# Shaping a minibinder for a Streptomyces UDP binding domain protein

The target is a UDP binding domain-containing protein from Streptomyces filamentosus, possibly just one domain of it: MDVNDLQPRRAIARLKEELGGLRGRRIALLGLTFKAGTDDMREAPSAIIASRLVSEGAELTGWDPMARLRDEAPWNRLERAKTVIEAVTGCDAAMIVTEWPMLTEVDWASAASVMKTPFLFDGRNLLDPPLLQKHGFTYMSVGRATVRPGTTPSTAMLFSPEAASSSPH

The starting design is a 79-residue minibinder: MVTDEEIERLAEEAYEELPEDPNTMFEIFYSTFFDKLEEVFEERGEEFVISEEDWERIEEYMEEYFEKIKEIVKERRRQ

Backbone model:
């Protein structure tokens, strides 16, 4: 049985592969707290992710309804946004780090329209992949295959008239 | 320390302050609630720290408001 835990180093590697590098990319972190009940952001997955993204040359925005950020690394390199839409505006990618329930209620179509590239890494497997795909997102999640816009389910291959060369067609 | 009465009061206050734009209602509701909760901690001279037990209680109260807001958002997006 697979455990779908966010692993910061692996997530960053996957993101780096998909974007072709992180230098100069704008990346939104959606959710900054580990979970309610902690005020030590140094231990939060977001702190690890933010530190590594900055070290790779990325520019960061962040959104979280609760997090209180100290004026120290990596947070002094992150632009705080008040809304998810603000956070993702102009971004090459977004990452969900904390599973805030309102993220399921974001207007993701609008989010896609304001992003430079509608690319979402869902680190908590919170959202519905077909919904994000419908809105034009490349959607990555933990332990699951990447879903891309315009990708037809493999069943479309079953309707193909293409058969082995021995086929009478 | 956060009492059930305080949680309910702050959640109701945040709900009364909902913005008109359905696309920001949830975000503003949660941020307003936590801003108000932080003010309560500050008035007590306490560090703003929410225990796991307190968070579970907050989450239970917030769930009812979440569902109410969800219906408002759904209705306004139809218009």
């Amino acid at each position: 049985m697979d455990v779908n835990d966010l692993q910061p180093r692996r997530a960053i590697a996957r993101l780096k592969e998909e974007l072709g590098g992180l230098r100069g990319r704008r990346i939104a972190l959606l959710g900054l707290t580990f979970k309610a009940g902690t005020d030590d952001m140094r231990e939060a997955p977001s702190a690890i992710i933010a530190s590594r993204l900055v070290s790779e040359g990325a520019e960061l925005t962040g959104w979280d309804p609760m997090a209180r950020l100290r004026d120290e690394a990596p947070w002094n390199r992150l632009e705080r946004a008040k809304t998810v839409i603000e956070a993702v505006t102009g971004c090459d990618a977004a990452m969900i780090v904390t599973e805030w329930p309102m993220l399921t209620e974001v207007d993701w179509a609008s989010a896609a329209s304001v992003m430079k590239t509608p690319f979402l890494f869902d680190g908590r497997n919170l959202l519905d992949p077909p919904l994000l795909q419908k809105h034009g997102f490349t959607y990555m999640s933990v332990g699951r295959a990447t879903v891309r816009p315009g990708t037809t389910p493999s069943t479309a291959m079953l309707f193909s008239p293409e058969a082995a060369s021995s086929s009478p067609h | 320390m956060v009492t059930d009465e305080e949680i309910e009061r702050l959640a109701e206050e945040a709900y009364e302050e909902l913005p008109e734009d359905p696309n920001t209602m949830f975000e503003i509701f949660y941020s307003t609630f936590f801003d108000k909760l932080e003010e309560v901690f500050e008035e007590r001279g306490e560090e703003f720290v929410i225990s796991e037990e307190d968070w579970e209680r907050i989450e239970e109260y917030m769930e009812e408001y979440f569902e109410k807001i969800k219906e408002i958002v759904k209705e306004r997006r139809r218009q």

The site centers on the target's nonpolar P65, M66, W100, P101 and M102. Around them lie W63, T83 and V84, a loop from K35 to D39, and the charged R68 and E105. The binder meets this surface with its second and third helices and the loop between them.

Every structure here is predicted, and every binding outcome is computed from those structures rather than measured. Each mutant is built from, and compared with, the best design so far, called the incumbent.

## The binder's loop and its flanks

The first mutant is V49A+I50R, both in the binder's loop. V49 has no lasting target contact, while I50 rests on the target's M66. Provided these swaps are present, the binder's hold is predicted to loosen greatly. No reliable bound structure emerges. A charged arginine against methionine is the likelier culprit, though the swaps are not separated.

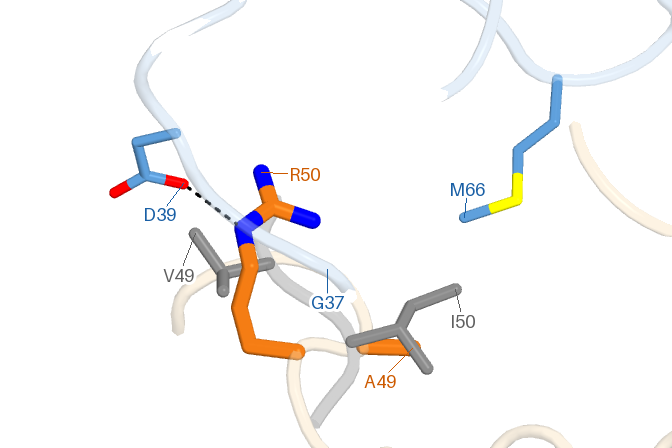
V49A+I50R near the target's G37, D39 and M66, with old side chains gray, new ones orange and target residues blue. Only one of the repeated predictions is pictured each time, with dashes for its possible hydrogen bonds; the text counts only contacts that most of the models share.

In D35E+W55H, the binder's D35 in helix 2 starts out salt-bridged to the target's R68, and W55 in helix 3 lies against the target's A36 and W100. Following these swaps, the binder is expected to bind far less tightly. Its placement becomes uncertain. Histidine may be too polar here, or the longer acid may misalign the salt bridge.

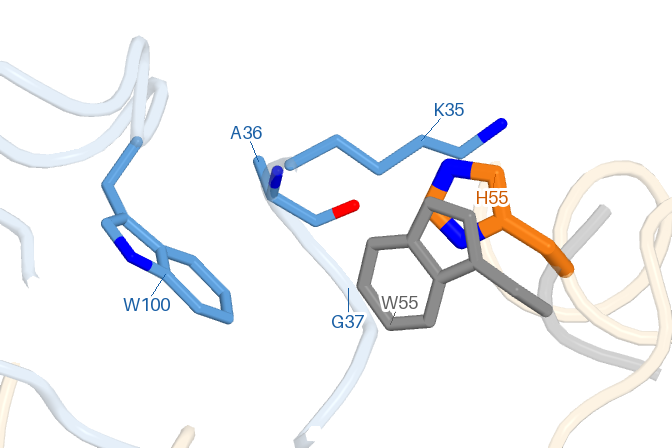
W55H beside the target's K35, A36, G37 and W100.

V49R+W55M changes the binder's unengaged V49 and again removes the tryptophan from the target's A36 and W100. If it goes ahead, the incumbent is predicted to be outperformed. R49 grazes the target's D39, and M55 settles against the target's G37. Charge attraction and a flexible nonpolar side chain could each help. Both swaps are carried forward.

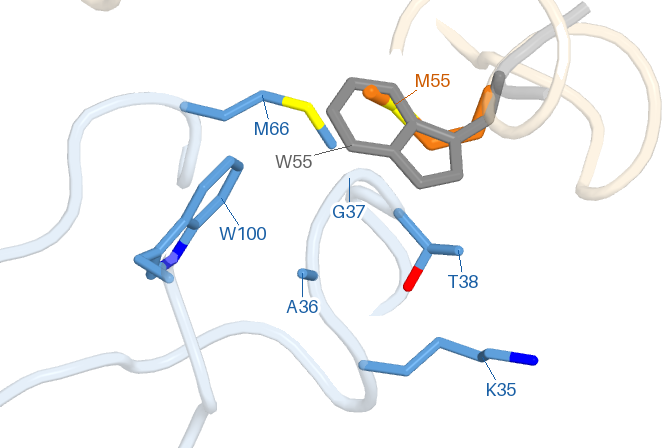
W55M with the target's K35 to T38, M66 and W100.

Next is I50V+M55L. The binder's I50 now only brushes the target's G37, D39 and M66, while M55 sits on G37. The pair improves predicted binding. V50 nestles against the target's M66, L55 reaches W100, and the binder's F34 gains the target's P65. Compact aliphatic side chains may let the loop seat more closely. This mutant becomes the incumbent.

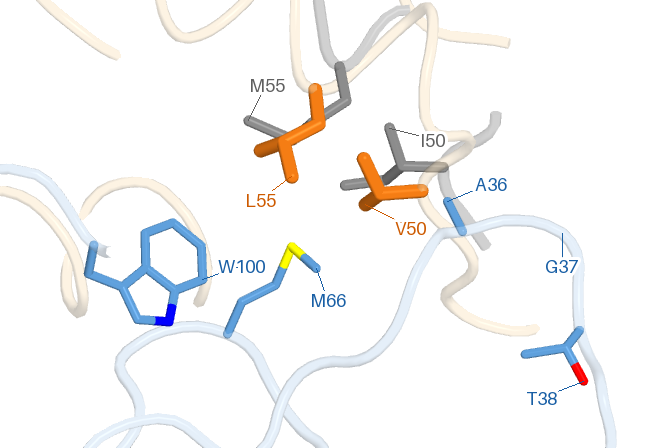
I50V+M55L near the target's A36, G37, T38, M66 and W100.

## Helix 2 and the nonpolar patch

In N23G+Y30E, the binder's loop residue N23 skims the target's D107, while Y30 in helix 2 spans the target's P65, W100, P101 and M102. Provided these swaps are present, the modelled hold loosens sharply. The mutant finds no dependable position on the target. Trading a broad ring for a charge on this nonpolar patch probably matters more than the glycine.

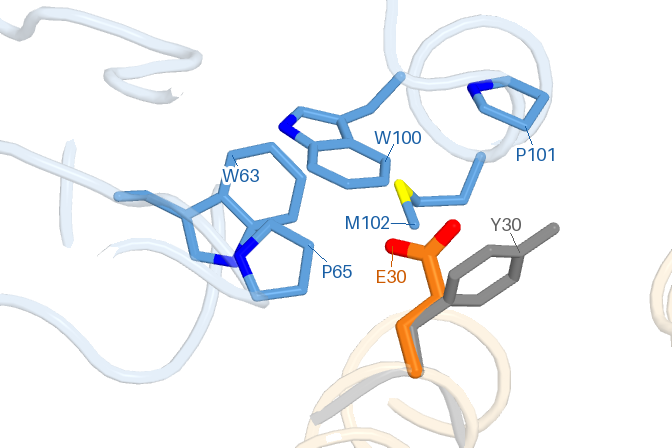
Y30E, laid onto the incumbent's pose, with the target's W63, P65, W100, P101 and M102.

F26Y+S51A alters the binder's F26, which leans from helix 2 on the target's M102 and E105, and S51, a loop residue with no regular partner. Following these swaps, the binder is predicted to bind less tightly. Y26 keeps the same neighbors and A51 finds none, but the binder's K70 stops packing against the target's E105. The added hydroxyl may crowd that corner, though S51A could contribute.

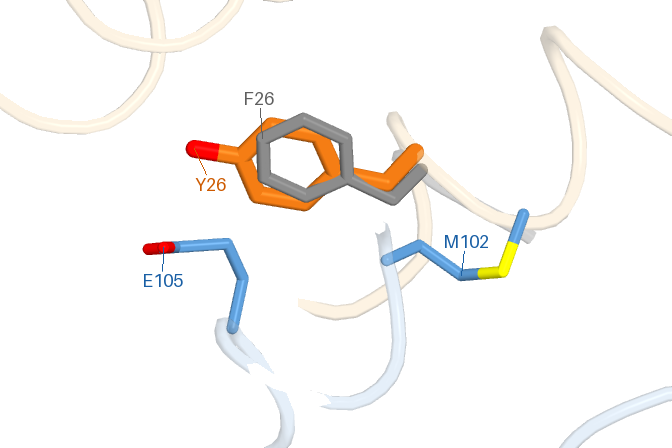
F26Y beside the target's M102 and E105.

F26L changes that same phenylalanine alone, where it meets the target's M102 and E105. If it goes ahead, the incumbent is expected to be outperformed. L26 retains both partners. The binder's S31 gains the target's P65, while the binder's F66 lets go of E105. Leucine may let the helix settle closer while still covering the methionine. F26L is kept.

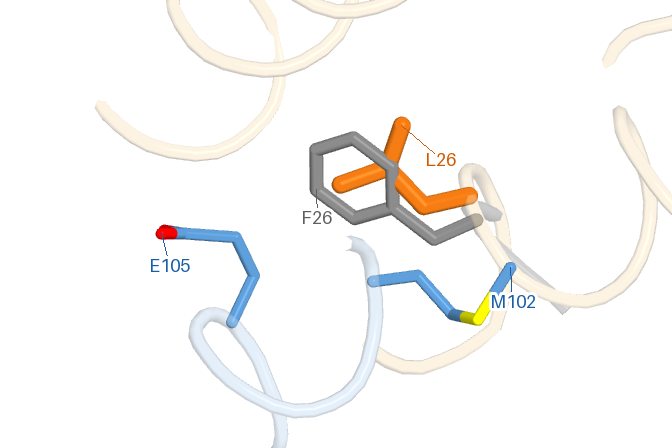
F26L beside the target's M102 and E105.

## Polar contacts and aromatic side chains

In E27S+R49M, the binder's E27 in helix 2 lies along the target's W63, T83 and V84 and hydrogen-bonds to the V84 backbone. Its R49 now forms a salt bridge with the target's D39. The pair greatly weakens predicted binding. No trustworthy complex results, plausibly because serine is too short and methionine cannot pair with an acid. Either loss could dominate.

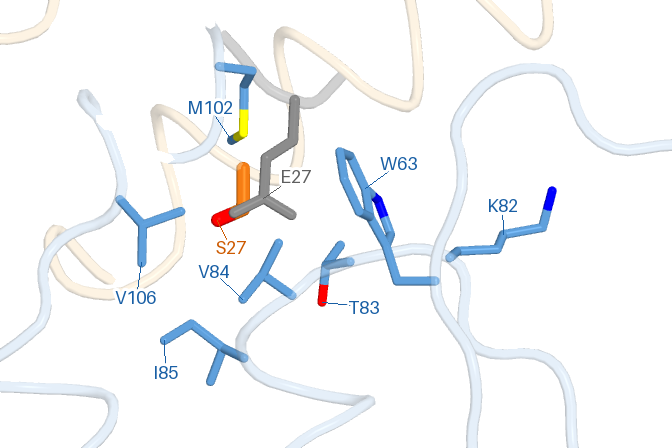
E27S with the target's W63, K82 to I85, M102 and V106.

F34W+E47Y replaces the binder's F34, which covers the target's P65, M66 and W100 from helix 2 and makes a backbone hydrogen bond with R68. E47, in the binder's loop, has no steady partner. Provided these swaps are present, the computed hold loosens severely. W34 keeps only M66 and W100, and Y47 engages nothing. The binder's F48, V50 and E52 lose contacts with the target's M66, T38 and A36, respectively. The larger ring may be prying the loop away.

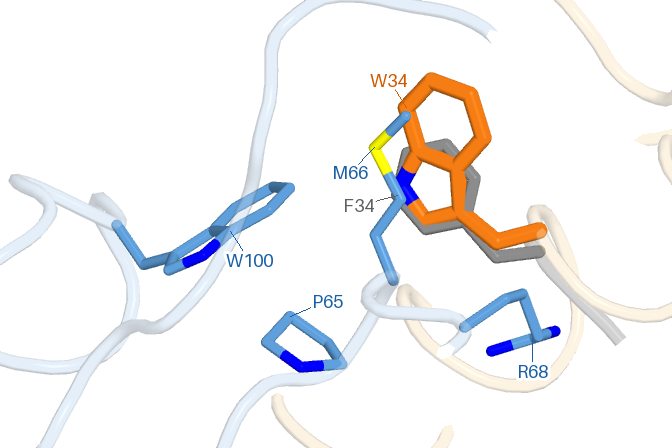
F34W among the target's P65, M66, R68 and W100.

L26V+Y30M changes the binder's L26, on the target's M102 and E105, and Y30, on its P65 and W100 to M102. Following these swaps, the binder is predicted to bind far less tightly. The bound arrangement is no longer well defined. Valine may fall short and suits helices poorly, while methionine lacks tyrosine's flat face, so either could be responsible.

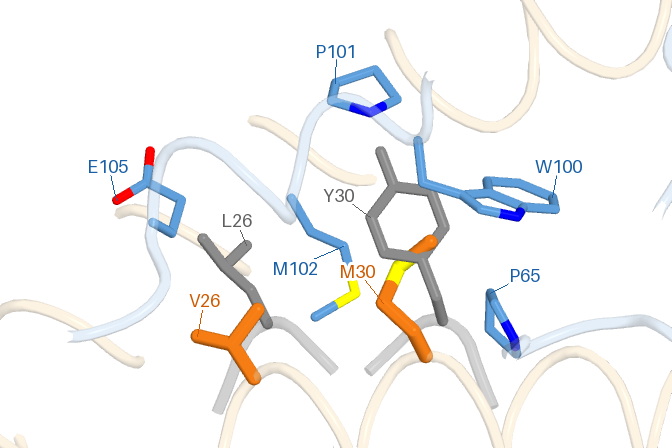
L26V+Y30M near the target's P65, W100, P101, M102 and E105.

## The rim and the helix contacts

E47P+E71K changes glutamates in the binder's loop and helix 3, neither in sustained contact with the target. If it goes ahead, the incumbent is expected to be roughly matched. The new residues also stay clear, which probably explains the tolerance, although the binder's V50 loses its backbone hydrogen bond to the target's T38. The incumbent stays.

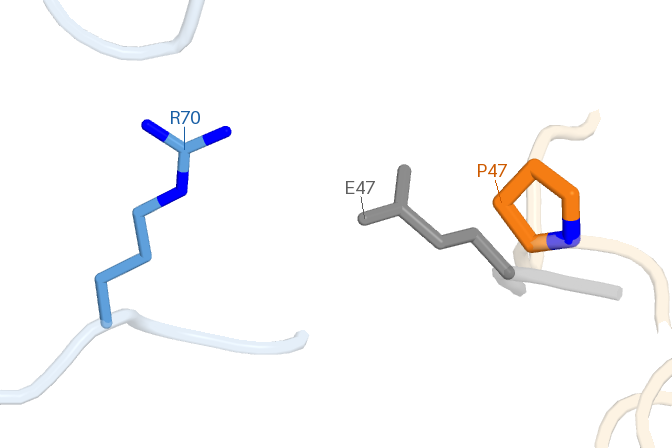
E47P with the target's R70.

F66W enlarges the binder's helix 3 phenylalanine, which rests on the target's P101 and M102. It greatly weakens predicted binding. W66 keeps only P101, and the binder's K70 loses its salt bridge to the target's E105. The binder's L55, which had drifted off the target's W100, regains it. The indole is probably too bulky here.

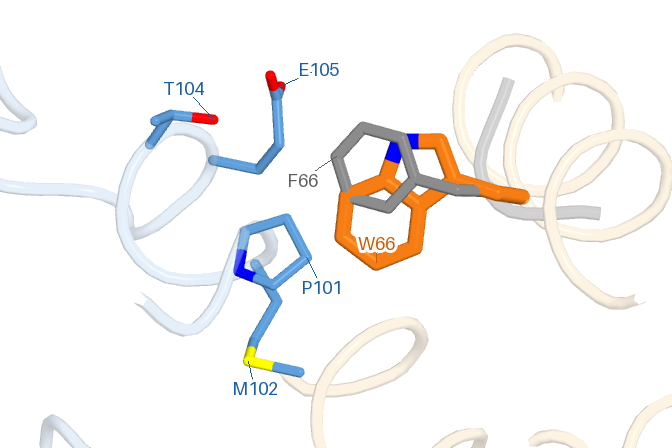
F66W near the target's P101, M102, T104 and E105.

E27D+E47A shortens the binder's E27, which meets the target's W63, T83 and V84, and trims the unengaged E47. Provided these swaps are present, the hold is predicted to loosen. D27 keeps T83 and the V84 backbone hydrogen bond but no longer packs against W63 or V84, and A47 has no partner. The binder's R77 gains the target's D107, while V50 loses its bond to T38. Glutamate's extra length seems to supply useful packing.

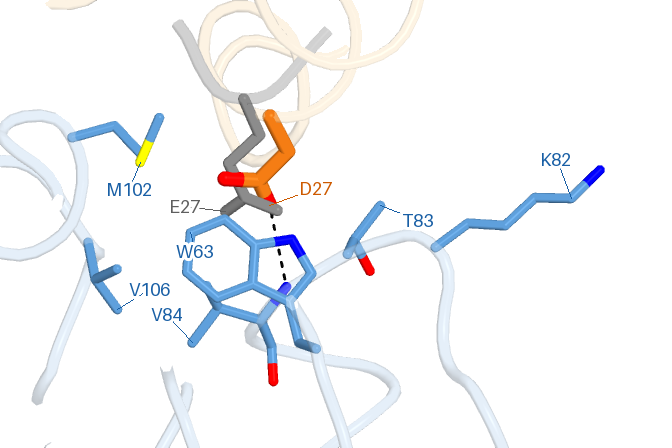
E27D with the target's W63, K82, T83, V84, M102 and V106.

E47N changes only that free loop glutamate of the binder. Following it, the binder is expected to bind about as tightly as the incumbent. N47 also makes no lasting contact, suggesting that this charge matters little. The swap is not kept.

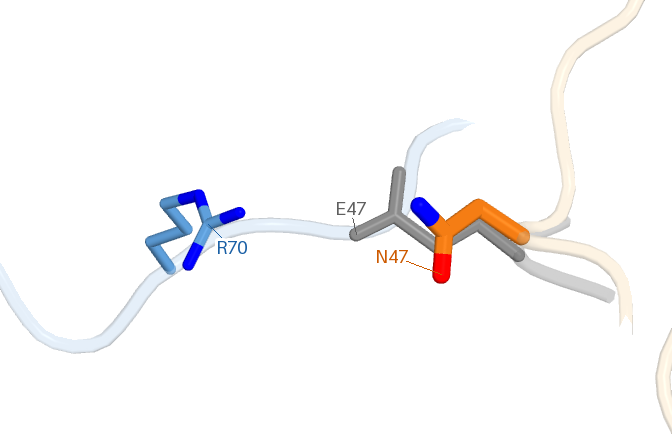
E47N with the target's R70.

In F34M+V50L, the binder's F34 starts on the target's P65, M66 and W100, with its backbone bond to R68. Its V50 touches M66 and makes a backbone hydrogen bond with the target's T38. If these swaps go ahead, the incumbent is predicted to be much the better binder. M34 touches only M66 and R68, and L50 disengages. The binder's Y30, S31 and F48 lose the target's P101, P65 and M66, respectively, and the binder's R49 nears the target's like-charged R70. Losing the ring, enlarging position 50, or both may shift the whole interface.

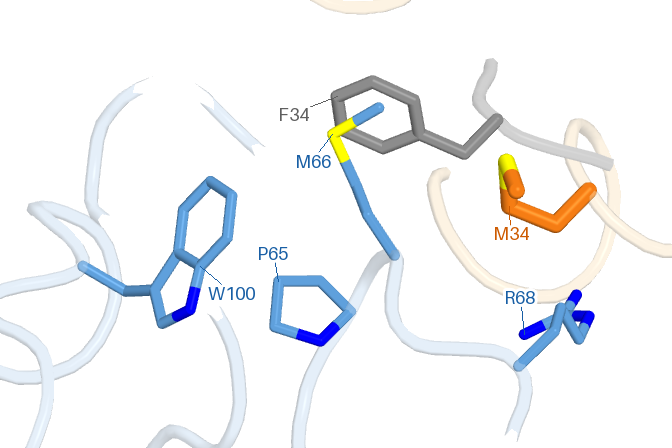
F34M among the target's P65, M66, R68 and W100.

## The whole interface

The best design carries F26L+V49R+I50V+W55L: MVTDEEIERLAEEAYEELPEDPNTMLEIFYSTFFDKLEEVFEERGEEFRVSEEDLERIEEYMEEYFEKIKEIVKERRRQ

It is predicted to bind far better than the start, with a confidently modelled interface. In this model the binder's L55 lies against the target's K35 and M66.

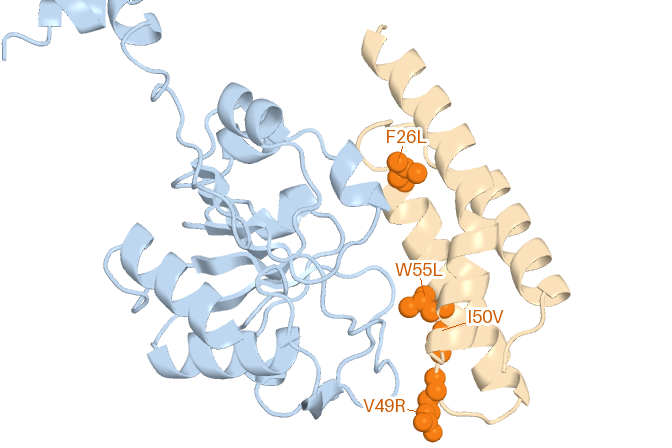
The final complex, with the target pale blue, the binder pale orange and the side chains that differ from the start as orange spheres.

## What this target wants

The predictions favor a closely fitted nonpolar center. The binder's Y30, F34 and F66 lay rings across the target's P65, M66 and W100 to M102. Beside them, moderate aliphatic side chains do best: leucine at binder positions 26 and 55, and valine at 50. Evidence for 30, 34, 50 and 55 comes only from paired swaps.

At the edges, the models favor a full-length glutamate at binder position 27, reaching the target's V84 backbone, and arginine at 49, facing the target's D39. The final model also pairs the binder's D35 and E38 with the target's R68, E59 with the target's K35, and K70 with the target's E105, though none of these is tested alone. Binder positions 47 and 71 appear more forgiving.

The predictions argue against tryptophan at binder position 66 and probably 34, charges at 30 or 50, and shorter side chains at 27. Mutants that replace the ring at 30 or 34 with methionine also fare poorly.